Side-chain replacements in an antibody Fv directed at a GatB/Yqey family protein

The target, a GatB/Yqey family protein from Katanobacteria, presents a largely helical surface on which acidic and basic side chains mingle with hydrophobic ones. A binder has to cover the nonpolar groups while compensating any charge it shields from water. All structures here are modelled, and every effect on binding is computed rather than measured.

Target sequence: MTVAQIKLKLYEAQKGRDALRVSVLRYLLAAINNAEIAFRTQGKMLGAADVESIIEKQIEQRVDSIQSYKAGNRQDLVDNEAAEMRILKELLDDAQ

Starting Fv: VH: DVQLKQSGPGLVQPSQSLSITCTVSGFSLSLNSLHWVRQSPGKGLEWLGVIRFDGKTLYNAAFISRLTISKDNSKSQVFFKMNSLQANDTGIYYCGRLFLRSRRTYWGQGTSVTVSS VL: DIQMTQTTSSLSASLGDRVTISCRASQDVDDFLNWYQQKPDGTVKLLIYYASKLQSGVPSRFSGSGSGTDYSLTISNLEQEDIATYFCQQAWEGPFTFGGGTKLEIK

This is the structural model for those sequences.
Amino acid sequence: MTVAQIKLKLYEAQKGRDALRVSVLRYLLAAINNAEIAFRTQGKMLGAADVESIIEKQIEQRVDSIQSYKAGNRQDLVDNEAAEMRILKELLDDAQ
Amino acid sequence: DVQLKQSGPGLVQPSQSLSITCTVSGFSLSLNSLHWVRQSPGKGLEWLGVIRFDGKTLYNAAFISRLTISKDNSKSQVFFKMNSLQANDTGIYYCGRLFLRSRRTYWGQGTSVTVSS
Amino acid sequence: DIQMTQTTSSLSASLGDRVTISCRASQDVDDFLNWYQQKPDGTVKLLIYYASKLQSGVPSRFSGSGSGTDYSLTISNLEQEDIATYFCQQAWEGPFTFGGGTKLEIK
Repeated sequence: MTVAQIKLKLYEAQKGRDALRVSVLRYLLAAINNAEIAFRTQGKMLGAADVESIIEKQIEQRVDSIQSYKAGNRQDLVDNEAAEMRILKELLDDAQ
Repeated sequence: DVQLKQSGPGLVQPSQSLSITCTVSGFSLSLNSLHWVRQSPGKGLEWLGVIRFDGKTLYNAAFISRLTISKDNSKSQVFFKMNSLQANDTGIYYCGRLFLRSRRTYWGQGTSVTVSS
Repeated sequence: DIQMTQTTSSLSASLGDRVTISCRASQDVDDFLNWYQQKPDGTVKLLIYYASKLQSGVPSRFSGSGSGTDYSLTISNLEQEDIATYFCQQAWEGPFTFGGGTKLEIK
């Protein structure tokens, strides 16, 4: 998965007015940009495998939230986090 | 391609230390956590600990007094050291990019460790 | 800690058989359940993640099913290369615990 592929998916989500997907992809691109800056200070380039590692970390964040919301009996918030996590999982599974 | 290559001695005398180096390629240790797991005849697979992307470590409580995990991000190496080995520490020791909720899970080839008198 | 139980420690079957290996968690793991194959030489690889999703390069005769606390790995059309030990592992919350393993042998 490359940054260019993610930007294309963001553009398609914007055209389709998929607000949740737009929000998830914008947040992901911000995290990728921060990692690019950090890599640059070490003289390194962010590769496709690094982008996928960043996506995986965001999935972990959603799992942590789901666990917390389940403990608080907030199924509405669990469902929201699960929907965001599904978008991130699609990026990894698409790998195309 | 992702690879995790393990090195270290296979035969250890009682009360000695075990040191294993896991050298990774195909991903960055600054973005990924690396776990250690062992398999022993009596206990099957046991999680030993993790060194996180940020350098923070967590250890299985049963091993915390004698286990140290460290890393060098620039060399793509993770270091496992366990002190005071006894016969029941005999087994196969693995490093791994593990417990991710995705298909991108990878194990090292394993280090067979025998603790003999 | 979440306990993972594989009640069958070893299993014998014939080539071409369908076998099912069971795994039970002490609490709901919300489909965060992985299956690993350990070959006799000690190499370990992921077969199934998220209860039912097949890892790339794994033959389609492997499948995962289940939910909540009860999960299964099914191998159809058993082949000689499937001689291995099979482990389940929960990925819901740390420490990420393993089942005791099921050793599969060919008659």

The prefixes H: and L: mark the binder's heavy and light chains, and unprefixed residues belong to the target. Numbering is sequential along each chain. Each variant is built on, and compared with, the running best, initially the starting Fv.

Variant 1. H:L100V + H:R104H, both in CDR-H3, is predicted to destabilize the complex. H:Arg104 forms salt bridges with Glu52 and Glu56 and a hydrogen bond to the Ala49 backbone. Histidine, shorter and mostly neutral, gives these up, lying against Glu52 and Leu92 and bonding to the latter's backbone. Neither residue at H:100 holds a steady contact, so lost charge pairing is the likelier cause, though the pair is not separated.

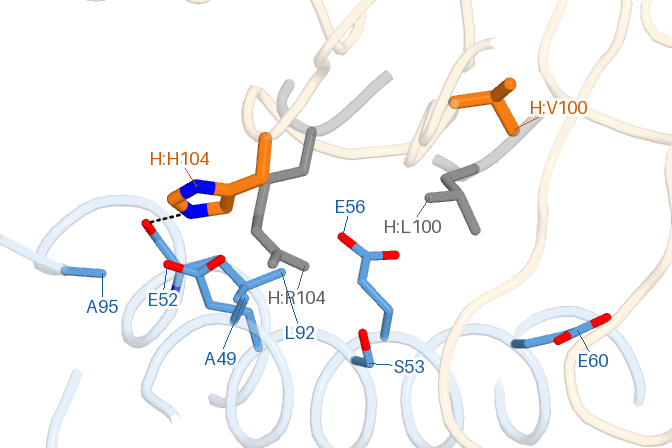
H:L100V + H:R104H near Ala49, Glu52, Glu56 and Leu92, with old side chains gray, new ones orange and target residues blue. Each close-up shows one of several predicted models, with close polar atoms joined by dashes; the text goes by what most predictions agree on, which may be fewer bonds.

Variant 2. H:S30E in CDR-H1 leaves predicted stability essentially unchanged. The serine only grazes Phe39, whereas glutamate forms a salt bridge with Lys44 in a target loop. Such a pair may barely repay the cost of desolvating its charges, and the serine stays.

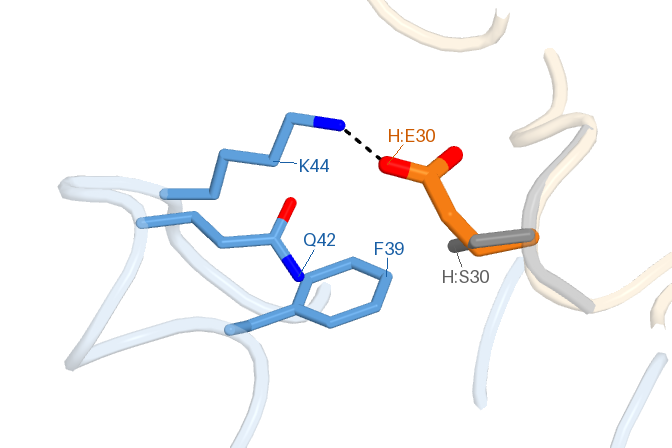
H:S30E with Phe39, Gln42 and Lys44.

Variant 3. H:F53W in CDR-H2 is predicted to stabilize the complex and enters the running best. Phenylalanine rests on Lys57, and tryptophan extends that contact to Glu60. The larger ring probably covers more of the aliphatic stems of these charged residues.

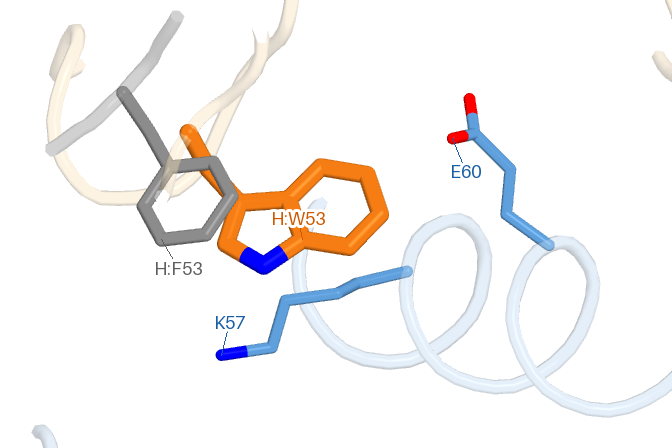
H:F53W beside Lys57 and Glu60.

Variant 4. With H:N32H + L:K53H, in CDR-H1 and CDR-L2, the predicted destabilization is large. H:Asn32 hydrogen-bonds to Ser53, and L:Lys53 pairs with Asp93. The variant yields no reliable binding pose, so its contacts cannot be described, nor the loss assigned to either histidine.

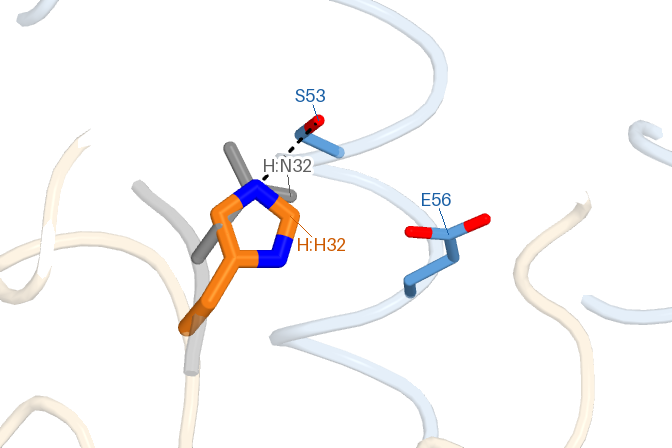
H:N32H with Ser53 and Glu56.

Variant 5. H:R104M is predicted to destabilize the complex greatly. Methionine still touches Glu52 but cannot reproduce the salt bridges to Glu52 and Glu56 or the hydrogen bond to the Ala49 backbone. This single replacement suggests, in line with variant 1, that the acidic patch needs the charged group as well as a long side chain.

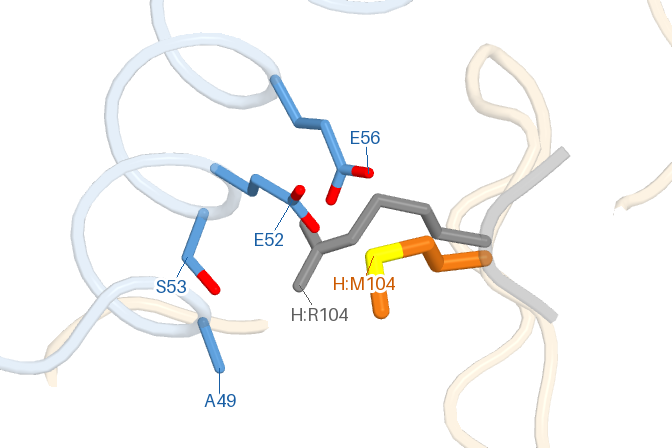
H:R104M among Ala49, Glu52, Ser53 and Glu56.

Variant 6. A large destabilization is predicted for H:R52L in CDR-H2. The arginine only brushes Asp64, and leucine has no lasting target contact. Elsewhere, H:Phe99 loses Ile59, and L:Trp92 loses Ile66 and Lys70. The direct contacts do not explain so large an effect; the arginine may support neighboring loops or offset the target's negative charge.

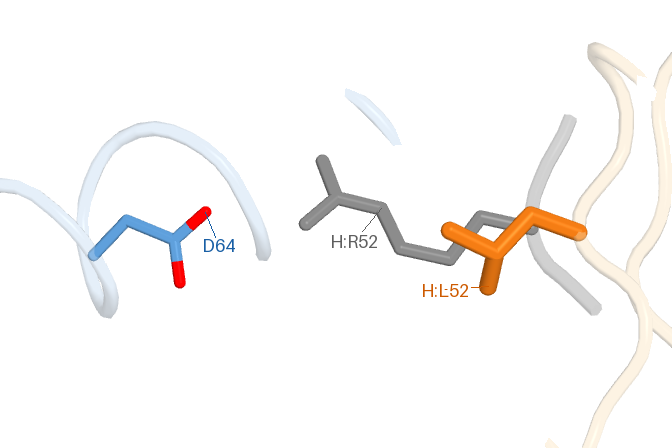
H:R52L near Asp64.

Variant 7. H:F99N in CDR-H3 is predicted to be about neutral and is not retained. Phenylalanine lies across Glu56, Ile59 and Glu60, while asparagine touches only Glu56 and hydrogen-bonds to it. H:Arg103 also loses its bond to the Leu92 backbone. The new polar contact may balance these losses, and an aromatic ring seems dispensable here.

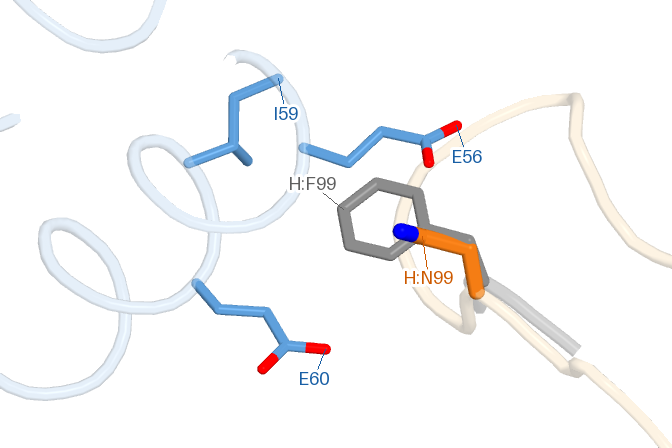
H:F99N with Glu56, Ile59 and Glu60.

Variant 8. H:R101Y in CDR-H3 is predicted to stabilize the complex and is carried forward. In the running best, the arginine packs only against Val63. Tyrosine instead settles against Ile59, Lys89, Leu92 and Asp93 and hydrogen-bonds to Asp93, while H:Leu100 comes to rest on Glu60 and Val63. A ring with a polar tip appears well matched to this mixed patch, outweighing losses that include the salt bridge between L:Asp30 and Lys70.

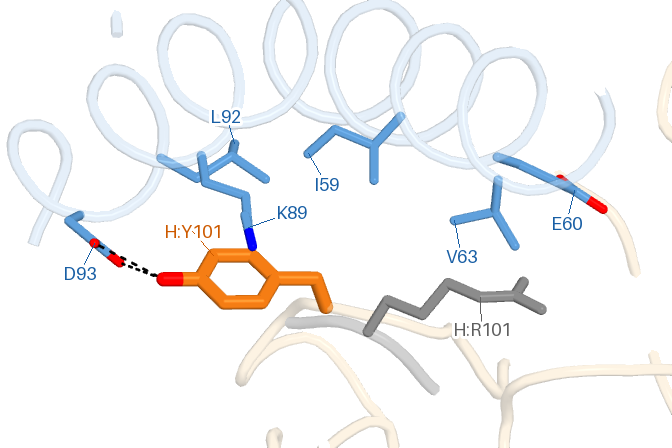
H:R101Y among Ile59, Val63, Lys89, Leu92 and Asp93.

Variant 9. Combining H:F99V + L:Y50E is predicted to destabilize the complex. Valine keeps contact with Glu56 but not Glu60. In CDR-L2, glutamate replaces the tyrosine's hydrogen bond to Lys89 with packing and a salt bridge. Meanwhile H:Tyr101 loses Lys89 and Leu92, and H:Leu100 loses Val63. That disruption may exceed the value of the new charge pair, but either replacement could be responsible.

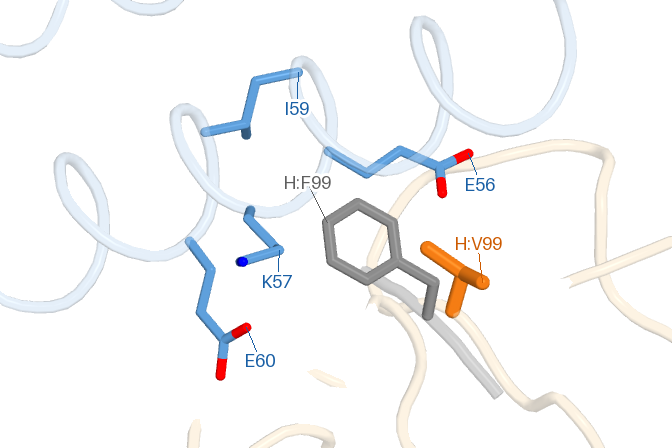
H:F99V with Glu56, Ile59 and Glu60.

Variant 10. H:Y101F removes only a hydroxyl and is predicted to destabilize the complex. The hydrogen bond to Asp93 disappears, and the ring touches Ile59 and Glu60 without reaching Lys89, Leu92 or Asp93. H:Leu100 also loses Glu60 and Val63. The hydroxyl therefore seems to anchor the ring and help position the loop.

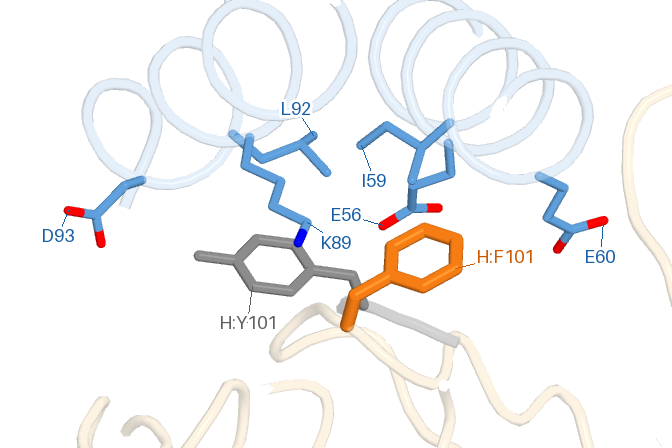
H:Y101F with Ile59, Glu60, Lys89, Leu92 and Asp93.

Variant 11. Little change in stability is predicted for H:R97F, at the base of CDR-H3. The arginine's salt bridge to Glu56 is lost, and phenylalanine finds no steady partner on the target. H:Ser102 and H:Arg104 lose their bonds to Glu56 as well. The contacts do not explain this tolerance, and the running best keeps arginine.

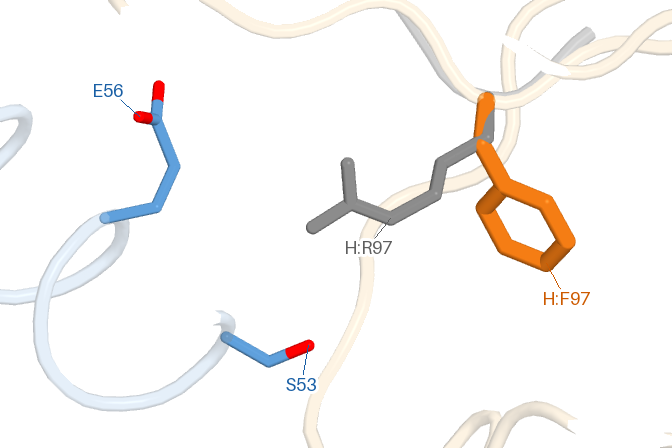
H:R97F near Ser53 and Glu56.

Variant 12. H:F99Y neither stabilizes nor destabilizes the predicted complex appreciably and is set aside. Tyrosine retains contact with Glu56, drops Glu60 and forms no hydrogen bond to the target. As with asparagine, packing against Glu60 from this position appears to matter little.

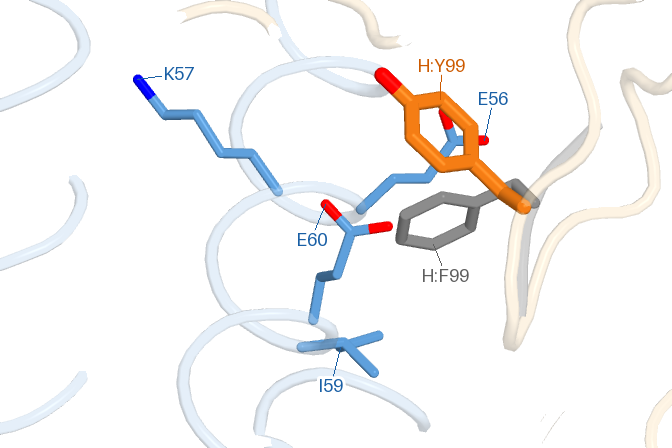
H:F99Y with Glu56, Lys57 and Glu60.

Variant 13. H:L31F + H:Y101L is predicted to destabilize the complex severely. In CDR-H1, phenylalanine keeps the leucine's contacts with Phe39, Asp50 and Ile54 and adds Ala35, Leu46 and Ser53. Leucine at H:101 retains Ile59 and Lys89 but loses Leu92 and Asp93, including the hydrogen bond. Variant 10 makes the missing tyrosine a plausible cause, although crowding at H:31 cannot be excluded.

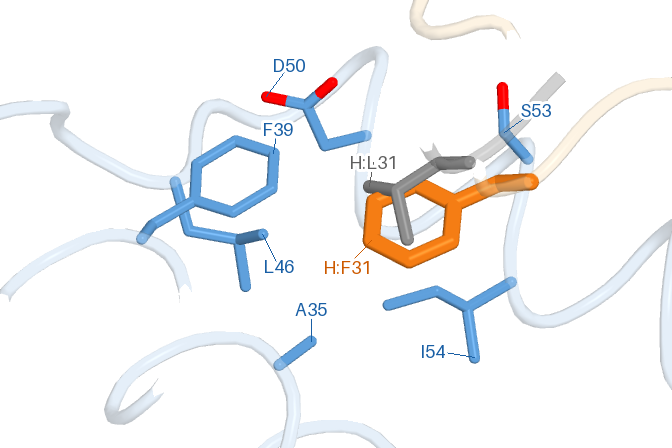
H:L31F among Ala35, Phe39, Leu46, Asp50, Ser53 and Ile54.

Variant 14. Destabilization is predicted for H:Y101W. The indole contacts Ile59 and Lys89 but neither packs against Leu92 nor bonds to Asp93, and H:Leu100 loses Val63. Tryptophan offers both a ring and a hydrogen-bond donor, so tyrosine's advantage probably lies in its shape and the placement of its donor.

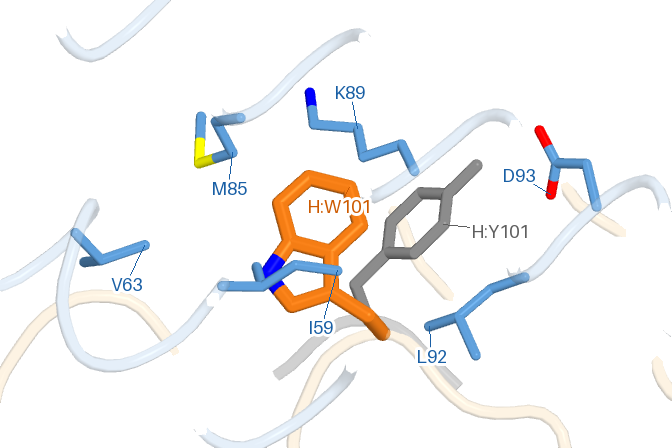
H:Y101W with Ile59, Lys89, Leu92 and Asp93.

Variant 15. H:F99R + H:R103Q, both in CDR-H3, is predicted to stabilize the complex and becomes the running best. H:Arg99 keeps the packing against Glu56, drops Glu60 and hydrogen-bonds to Ser53. H:Gln103 adds a hydrogen bond to the existing contact with the C-terminal Gln96. H:Arg52 gains a salt bridge to Asp64, while H:Arg97 loses its own to Glu56 and H:Arg104 its bonds to Ala49 and Ser53. The rearranged polar network may fit better overall, but neither replacement can be credited alone.

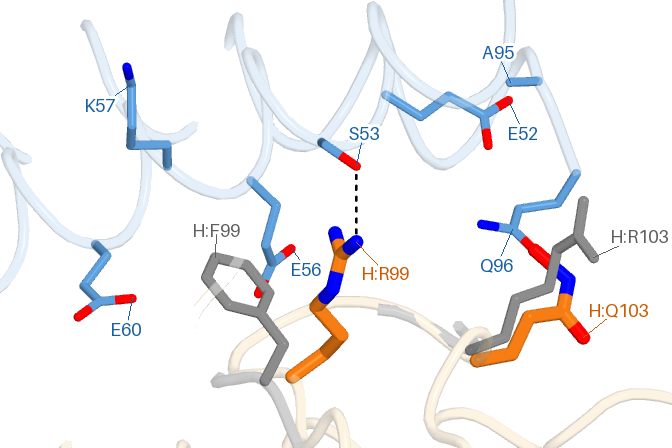
H:F99R + H:R103Q with Ser53, Glu56, Glu60 and Gln96.

Variant 16. H:N32S is predicted to destabilize the complex. Both asparagine and serine hydrogen-bond to Ser53, so the local contacts offer little explanation. The more distant salt bridge between H:Arg52 and Asp64 is lost, which may reflect a shift in how the loops sit.

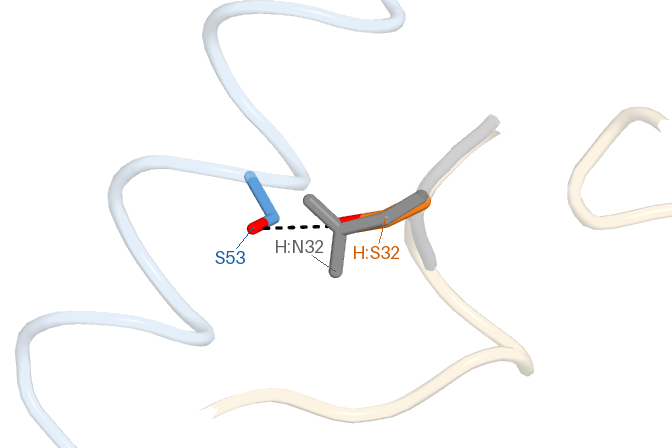
H:N32S beside Ser53.

Variant 17. For L:E93Q + L:G94K in CDR-L3, the prediction is a stabilized complex, and both replacements are kept. Glutamine preserves the glutamate's packing against Gln67 and adds a hydrogen bond. Lysine, replacing a glycine with no steady contact, pairs with Asp64 as H:Arg52 gives up that salt bridge. The added positive charge probably suits this acidic surface, though the separate contributions are unknown.

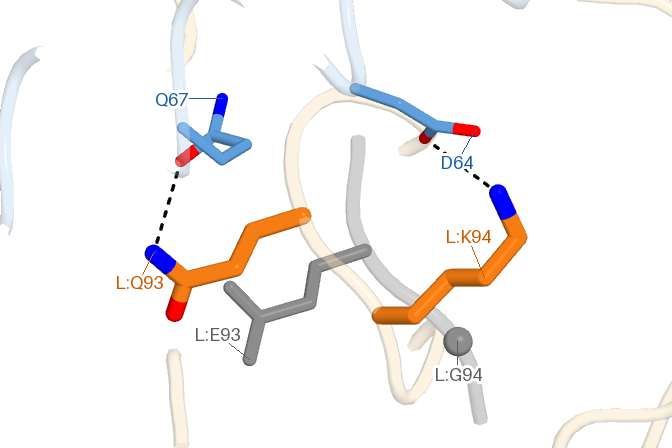
L:E93Q + L:G94K with Asp64 and Gln67.

The best design overall carries H:F53W + H:F99R + H:R101Y + H:R103Q + L:E93Q + L:G94K. Its interface is modelled with confidence, and it is predicted to form a far more stable complex than the starting Fv.

Final Fv: VH: DVQLKQSGPGLVQPSQSLSITCTVSGFSLSLNSLHWVRQSPGKGLEWLGVIRWDGKTLYNAAFISRLTISKDNSKSQVFFKMNSLQANDTGIYYCGRLRLYSQRTYWGQGTSVTVSS VL: DIQMTQTTSSLSASLGDRVTISCRASQDVDDFLNWYQQKPDGTVKLLIYYASKLQSGVPSRFSGSGSGTDYSLTISNLEQEDIATYFCQQAWQKPFTFGGGTKLEIK

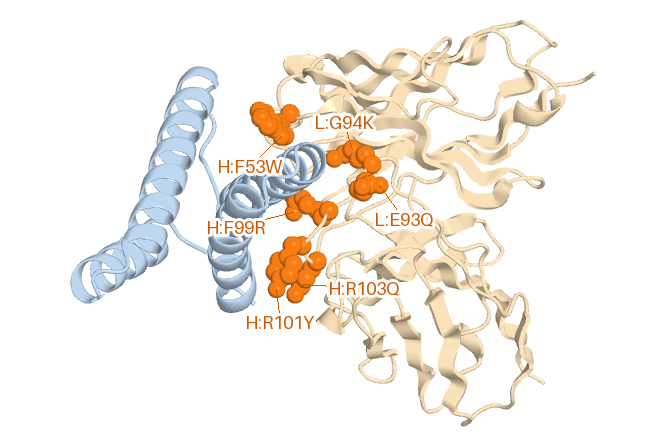
The final complex, with the target pale blue, the binder pale orange and side chains that differ from the start as orange spheres.

Against this target, the predictions favor aromatic packing combined with well-placed hydrogen-bond donors and positive charges. Single replacements support tyrosine at H:101, spanning Ile59, Lys89 and Leu92 and bonding to Asp93, and tryptophan at H:53, over Lys57. They also support arginine at H:104, facing Glu52, and, for less evident reasons, arginine at H:52 and asparagine at H:32. Favored only as pairs are H:Arg99 with H:Gln103, donating to Ser53 and Gln96, and L:Gln93 with L:Lys94, engaging Gln67 and Asp64. The modelled interface also rests on nonpolar packing by H:Leu31, H:Leu100, L:Phe32 and L:Trp92, and on the polar bonds of L:Tyr50 and L:Lys53 to Lys89 and Asp93, none tested alone.

The predictions argue against removing the charge at H:104, putting leucine at H:52, shortening H:32 to serine, or exchanging H:Tyr101 for another hydrophobic residue. They show no benefit from a salt bridge to Lys44, while H:97 and H:99 tolerate some change. Extra contacts are not in themselves a gain, particularly when they come with a loss of packing around H:Tyr101.